The target is bacterial spermidine N1-acetyltransferase.

Target sequence: MVELSDLYDKHIHDQSERRFVVECDGEKAGLVELVEINHVHRRAEFQIIISPEYQGKGLATRAAKLAMDYGFTVLNLYKLYLIVDKENEKAIHIYRKLGFSVEGELMHEFFINGQYRNAIRMCIFQHQYLAEHKTPGQTLLKPTAQ

Starting binder sequence: GGKEIYLIPATPELQKDIEEIIIKAIENDSFINRSYGNATEEEIEEILEKYRKSTRRLAIRIKKR

Computed backbone of the complex, before any changes:
Amino acid sequence: MVELSDLYDKHIHDQSERRFVVECDGEKAGLVELVEINHVHRRAEFQIIISPEYQGKGLATRAAKLAMDYGFTVLNLYKLYLIVDKENEKAIHIYRKLGFSVEGELMHEFFINGQYRNAIRMCIFQHQYLAEHKTPGQTLLKPTAQ
Amino acid sequence: GGKEIYLIPATPELQKDIEEIIIKAIENDSFINRSYGNATEEEIEEILEKYRKSTRRLAIRIKKR
Repeated sequence: MVELSDLYDKHIHDQSERRFVVECDGEKAGLVELVEINHVHRRAEFQIIISPEYQGKGLATRAAKLAMDYGFTVLNLYKLYLIVDKENEKAIHIYRKLGFSVEGELMHEFFINGQYRNAIRMCIFQHQYLAEHKTPGQTLLKPTAQ
Repeated sequence: GGKEIYLIPATPELQKDIEEIIIKAIENDSFINRSYGNATEEEIEEILEKYRKSTRRLAIRIKKR
């Protein structure tokens, strides 16, 4: 298994993104990203897509935990945040269970089907994450094809 | 069954899989963080080009050794 930091050579330090395909039982089931990575302020935005046929029982939560572990332990980030449609109650529930808290509301952030929608900005801090994970989660990377 | 989950770095060889995931997500309004609504072909292409740019930057770094 190849560690994520070895793949992303430290000489590529100006990269502001880390993107991963979520693989579930050999199938490409989604995408997780850390974007807007700011190493001075030690923060990044978290984004996730789970393909429709894999939505439901916990894949988003499990993939998010792996990405958060990478962000907080490999990249040593202090803050992860995300932006979510205020009406997406399912996603907000998942993020609250992951330990994210609301830090603000963005007025008319999305324009969808002829209407503006508000977004909620949520965040979690490194200390909170590490306190909740007494046994560090395994950051399981599938070896890249060699 | 559904128990093994991995994060695979988004290398150039995965670009087609990434684009398929994104297109499906837009078409099914299934982004967890946000919604795109009825995105136009131009909007979809702009989104895909963002990911292509990121993949090209990674490919350049890999080739430098």

All structures and binding outcomes here are computed predictions, not laboratory measurements.

The first candidate, Ile8→Leu/Leu58→Gln, is predicted to bind more tightly and becomes the incumbent. On the binder's strand, Leu8 keeps the backbone hydrogen bond with target Val21 and the packing against Glu23, while trading Lys142 for Lys28. In the second helix, Leu58 only grazes the target, whereas Gln58 hydrogen-bonds to the backbone of target Arg19. That bond plausibly helps, though neither mutation is tested alone.

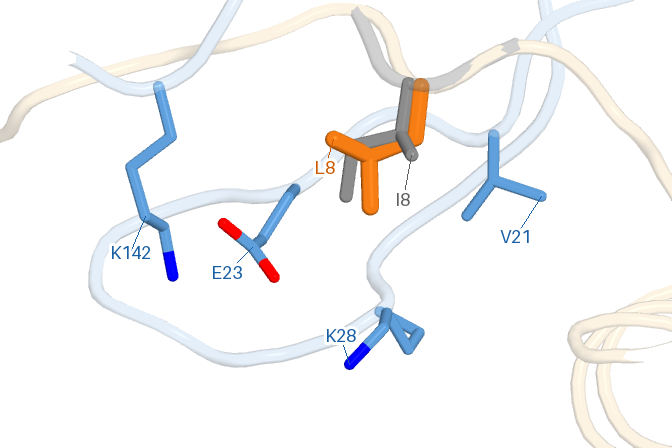
Ile8→Leu, with the old side chain gray, the new one orange, and target Val21, Glu23, Lys28 and Lys142 blue. Throughout, dashed lines are the polar contacts of just the one model drawn; the text counts only contacts that most of the models share.

Asn33→Leu/Arg34→Val is expected to reduce affinity sharply. In the binder's loop between the helices, Asn33 hydrogen-bonds to target Tyr95. Leucine's side chain cannot do so and finds no lasting partner. Position 34 has no stable contact before or after, making the loss of asparagine the likelier cause.

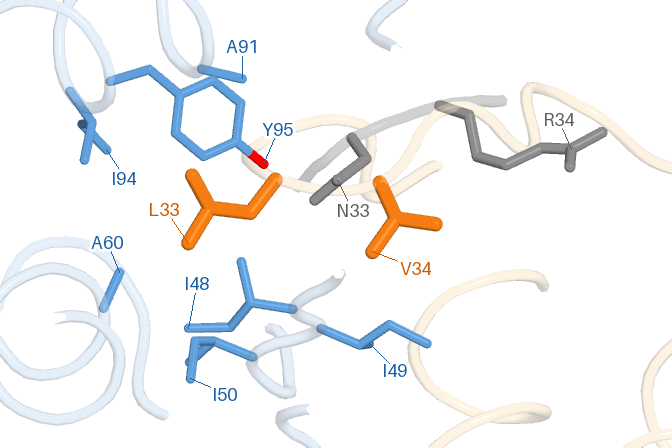
Asn33→Leu/Arg34→Val near target Ile48, Ile49, Ile50 and Tyr95.

Tyr6→Lys/Ile21→Val leaves predicted binding about the same, so the incumbent stays. Binder position 6 pairs with target Glu23 through its backbone, which lysine does too. In the first helix, Val21 loses target Lys28 but still meets Gly30, Leu31 and Ile49, suggesting that a smaller hydrophobic side chain suffices.

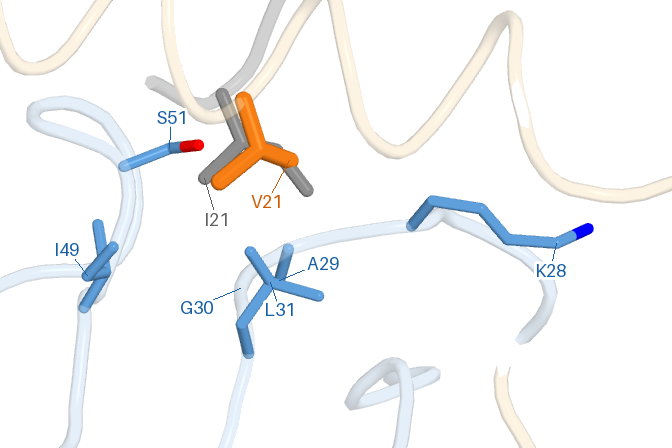
Ile21→Val beside target Lys28, Gly30, Leu31 and Ile49.

By the score, Glu4→Asn/Arg61→Phe is level with the incumbent and is not kept. Binder residue 4 retains its backbone bonds to target Asp25. Phe61 removes a positive charge near target Arg18 and rests against Asp14 and Arg18, but this apparent relief brings no net gain.

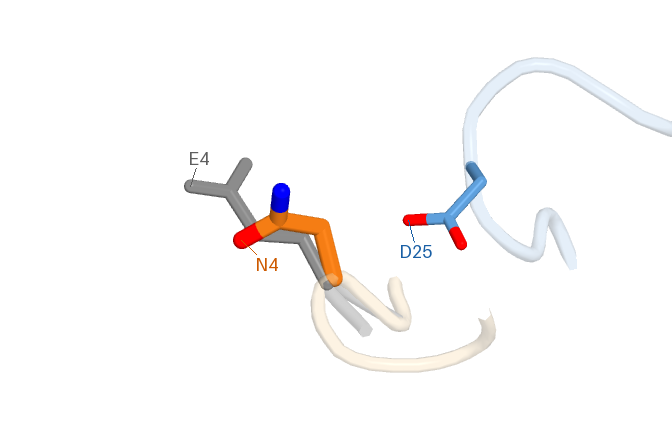
Glu4→Asn next to target Asp25.

Tyr6→Lys/Ser30→Gly makes little difference to expected affinity and is set aside. Lys6 again preserves the strand pairing. In the binder's loop, Gly30 keeps a backbone bond to target Gln55 and adds one with Ile50, a gain perhaps offset by glycine's flexibility.

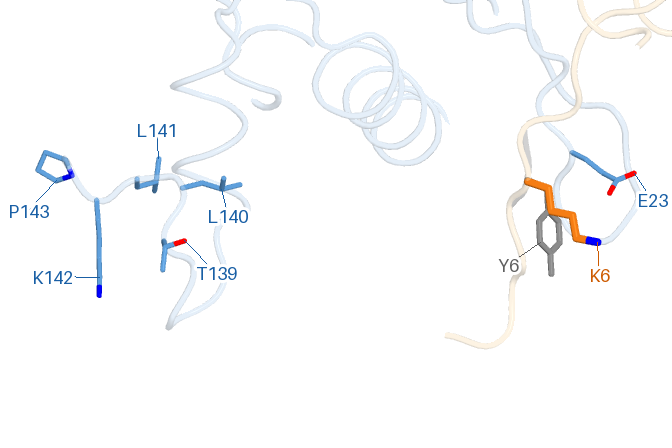
Tyr6→Lys with target Glu23, Leu140 and Lys142.

Lys3→Asp/Ile21→Gln is a poorer predicted binder. Binder Lys3 lies against target Cys24 and Asp25, and aspartate puts a like charge beside the latter. Gln21 bonds to the backbone of target Lys28 but gives up Ile49. Either charge repulsion or a polar group on a hydrophobic patch could be responsible.

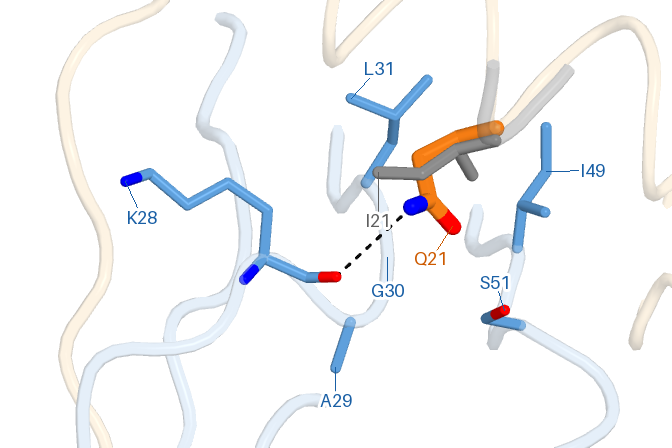
Ile21→Gln among target Lys28, Gly30, Leu31 and Ile49.

Asn28→Gly/Lys50→Asp is predicted to boost binding, and both mutations pass into the new incumbent. Gly28 gives up asparagine's contact with target Pro52, while binder Asp29 takes over that contact and binder Ala25 meets target Ile49. Glycine may let the loop settle differently. Position 50, in the second helix, has no persistent target contact in either form, so contacts cannot explain any part it plays.

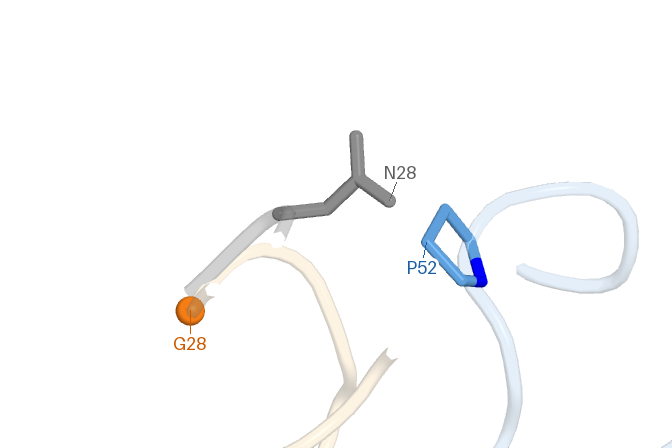
Asn28→Gly beside target Pro52.

Ile5→Val/Ser30→Gly is inferior by the score. On the binder's strand, the shorter Val5 still touches target Leu59 and Arg62 but no longer reaches Leu66. Position 30 only skims the target with either residue, although neighbouring binder Asp29 loses target Pro52. Thinner packing or a looser loop could account for the decline.

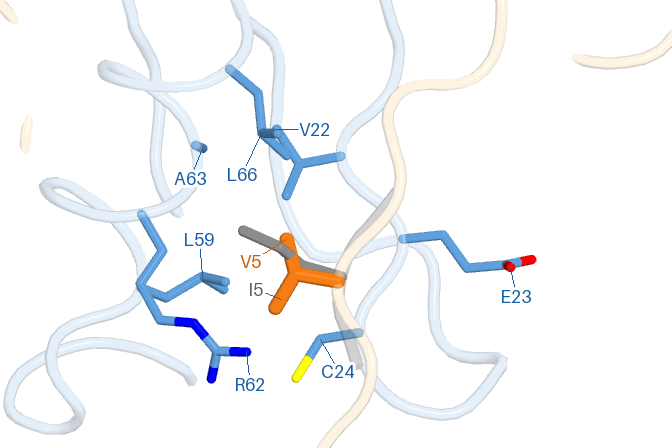
Ile5→Val facing target Leu59, Arg62 and Leu66.

With Ile5→Val/Ser54→Ala, predicted affinity is essentially unchanged, and the incumbent stands. Val5 again loses target Leu66, and Ala54 in the second helix forfeits serine's hydrogen bonds to target Glu17 and Arg19. Both losses seem tolerable. This points to Gly30, or its pairing with Val5, in the previous candidate, even though Gly30 is tolerated in the earlier loop containing Asn28.

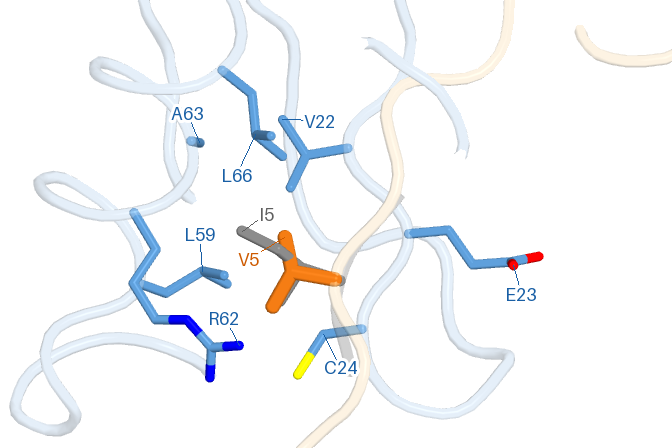
Ile5→Val with target Val22, Leu59, Arg62 and Leu66.

Ile21→Gln/Asp29→Tyr is predicted to bind far more weakly. Gln21 exchanges packing against target Leu31 and Ile49 for hydrogen bonds to the backbone of Lys28 and Gly30. Tyr29 keeps target Pro52 but loses the backbone bond to Gln55, and binder Phe31 loses its contacts with target Tyr95 and the Ile50 backbone. Both candidates containing Gln21 decline, suggesting that its polar bonds replace hydrophobic packing poorly, and the disturbed loop may add to the cost.

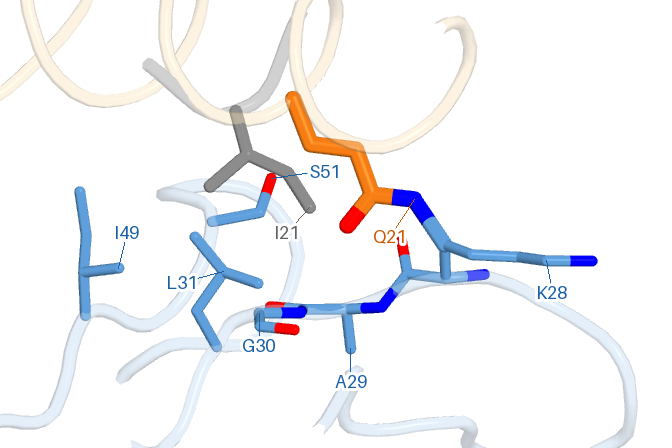
Ile21→Gln near target Lys28, Ala29, Gly30, Leu31 and Ile49.

Leu8→Asn/Ser54→Arg is predicted to diminish binding greatly. Asn8 keeps the strand pairing and hydrogen-bonds to target Glu23, but sheds leucine's contacts with Lys28 and Lys142. Arg54 forms salt bridges with target Glu17 and Glu33, yet also brings its charge close to Arg19. Lost packing, repulsion or both may outweigh the new polar interactions.

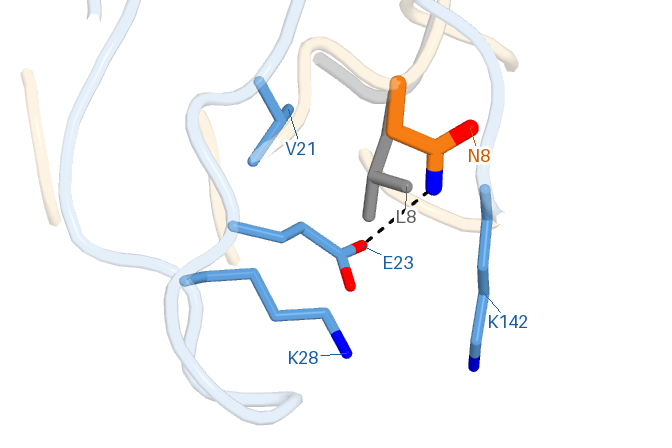
Leu8→Asn with target Val21, Glu23, Lys28 and Lys142.

Gly1→Tyr/Leu7→Ile is a comparable predicted binder and is not adopted. Tyr1, at the binder's tip, reaches target Lys57. On the strand, Ile7 holds target Phe20, Val32 and Leu66 but loses Val22, Ala67 and Leu141. The two effects may cancel, or both may be small.

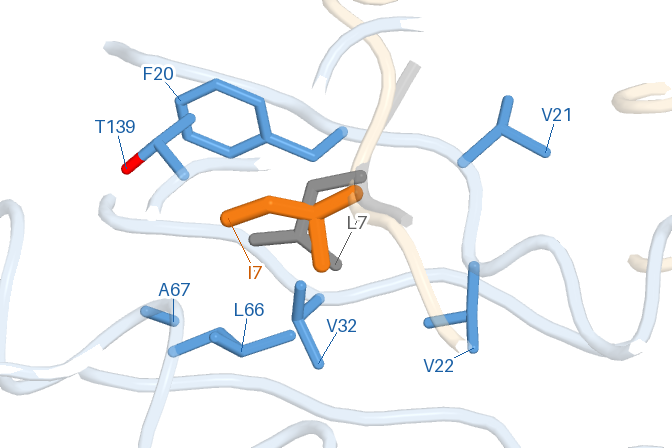
Leu7→Ile among target Phe20, Val22, Val32, Leu66 and Ala67.

Glu4→Lys/Tyr36→Phe is expected neither to enhance nor to reduce affinity, leaving the incumbent in place. Despite the charge reversal, binder residue 4 still engages target Asp25 through its backbone, which may explain its tolerance of both asparagine and lysine. In the loop, Phe36 gains contact with target Ile49 as binder Arg34 loses it.

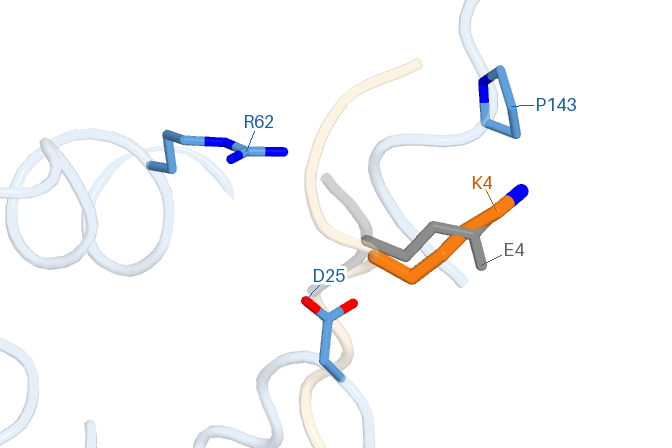
Glu4→Lys near target Asp25, Arg62 and Pro143.

Weaker binding is predicted for Leu14→Phe/Arg34→Leu. Phe14, in the first helix, keeps target Val21 and adds Lys28. In this incumbent, binder Arg34 forms a salt bridge with target Glu33, hydrogen-bonds to Gln47 and leans on Ile49, whereas leucine merely brushes Gln47. Losing those interactions is the more evident explanation, though the bulkier Phe14 may contribute.

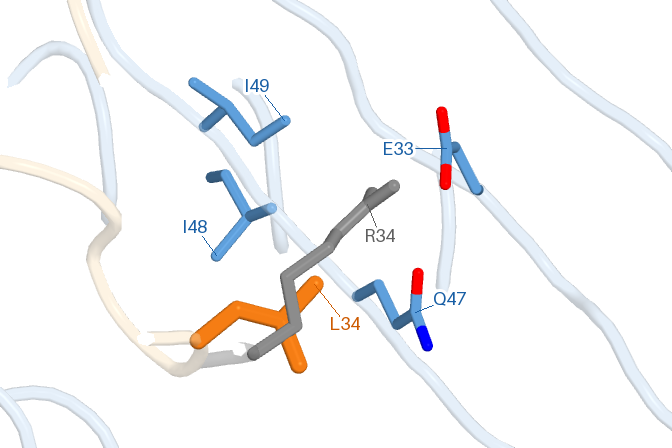
Arg34→Leu beside target Glu33, Gln47 and Ile49.

Gly2→Tyr/Ser30→Phe is expected to reduce affinity. Tyr2 spreads over target Cys24, Asp25, Tyr54, Lys57 and Leu59 but loses glycine's backbone bond to Asp25. Phe30 settles against target Pro52, while binder Asp29 loses both Pro52 and Gln55, and binder Ile32 replaces Phe31 against target Ile48. The added bulk appears to rearrange the loop unfavourably.

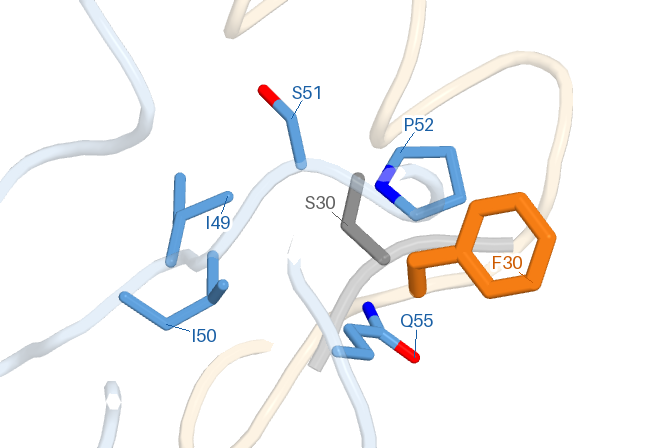
Ser30→Phe near target Ile50, Pro52 and Gln55.

Gly2→Ile/Lys24→Leu is inferior to the incumbent by the score. Like tyrosine, Ile2 gains packing but drops the backbone bond to target Asp25. In the first helix, Leu24 still touches target Pro52 but cannot form lysine's salt bridge with Glu53. Either lost polar interaction could matter.

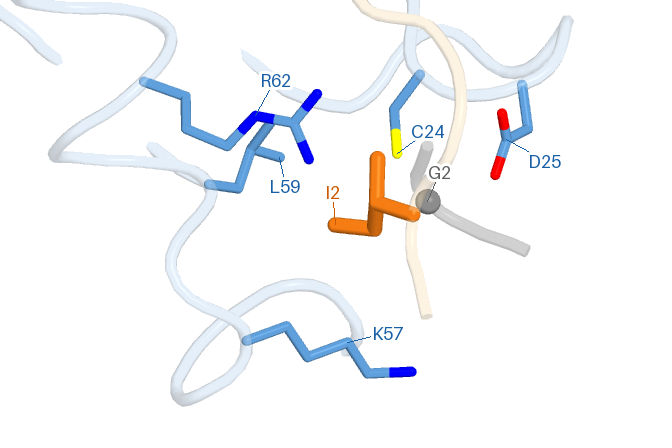
Gly2→Ile with target Cys24, Asp25, Lys57, Leu59 and Arg62.

The best design overall carries Ile8→Leu/Asn28→Gly/Lys50→Asp/Leu58→Gln. It is predicted to bind far more tightly than the starting binder, and its interface is modelled with confidence.

Final binder sequence: GGKEIYLLPATPELQKDIEEIIIKAIEGDSFINRSYGNATEEEIEEILEDYRKSTRRQAIRIKKR

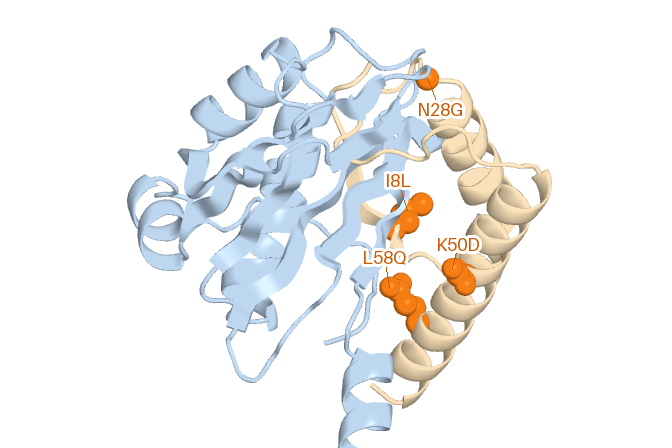
The final complex, with the target pale blue, the binder pale orange and the side chains that differ from the start as orange spheres.

The predictions favour a binder strand whose residues 4, 6, 8 and 10 pair through the backbone with target Asp25, Glu23, Val21 and Arg19. Side chains can vary at binder positions 4 and 6, while hydrophobic residues at 5 and 7 cover the patch around target Phe20, Leu59 and Leu66, and leucine suits position 8. In the first helix, they favour isoleucine or valine at 21, against target Leu31 and Ile49, and lysine at 24, opposite target Glu53.

In the preferred loop, which contains Gly28, binder Phe31 fills the pocket that Ile32 occupies at the start, lined by target Ile48, Ile50, Ala91 and Tyr95. Binder Asn33 bonds to the target backbone, and binder Arg34 pairs with target Glu33. From the second helix, Tyr51 and Gln58 supply hydrogen bonds to target Arg19.

Because the mutations come in pairs, these preferences are inferences. The predictions argue against polar amides at binder positions 8 and 21, hydrophobic replacements at 24, 33 and 34, bulk at 2, 29 and 30, and new like charges beside target Asp25 or Arg19. Added contacts seldom seem to help when they displace interactions already in place.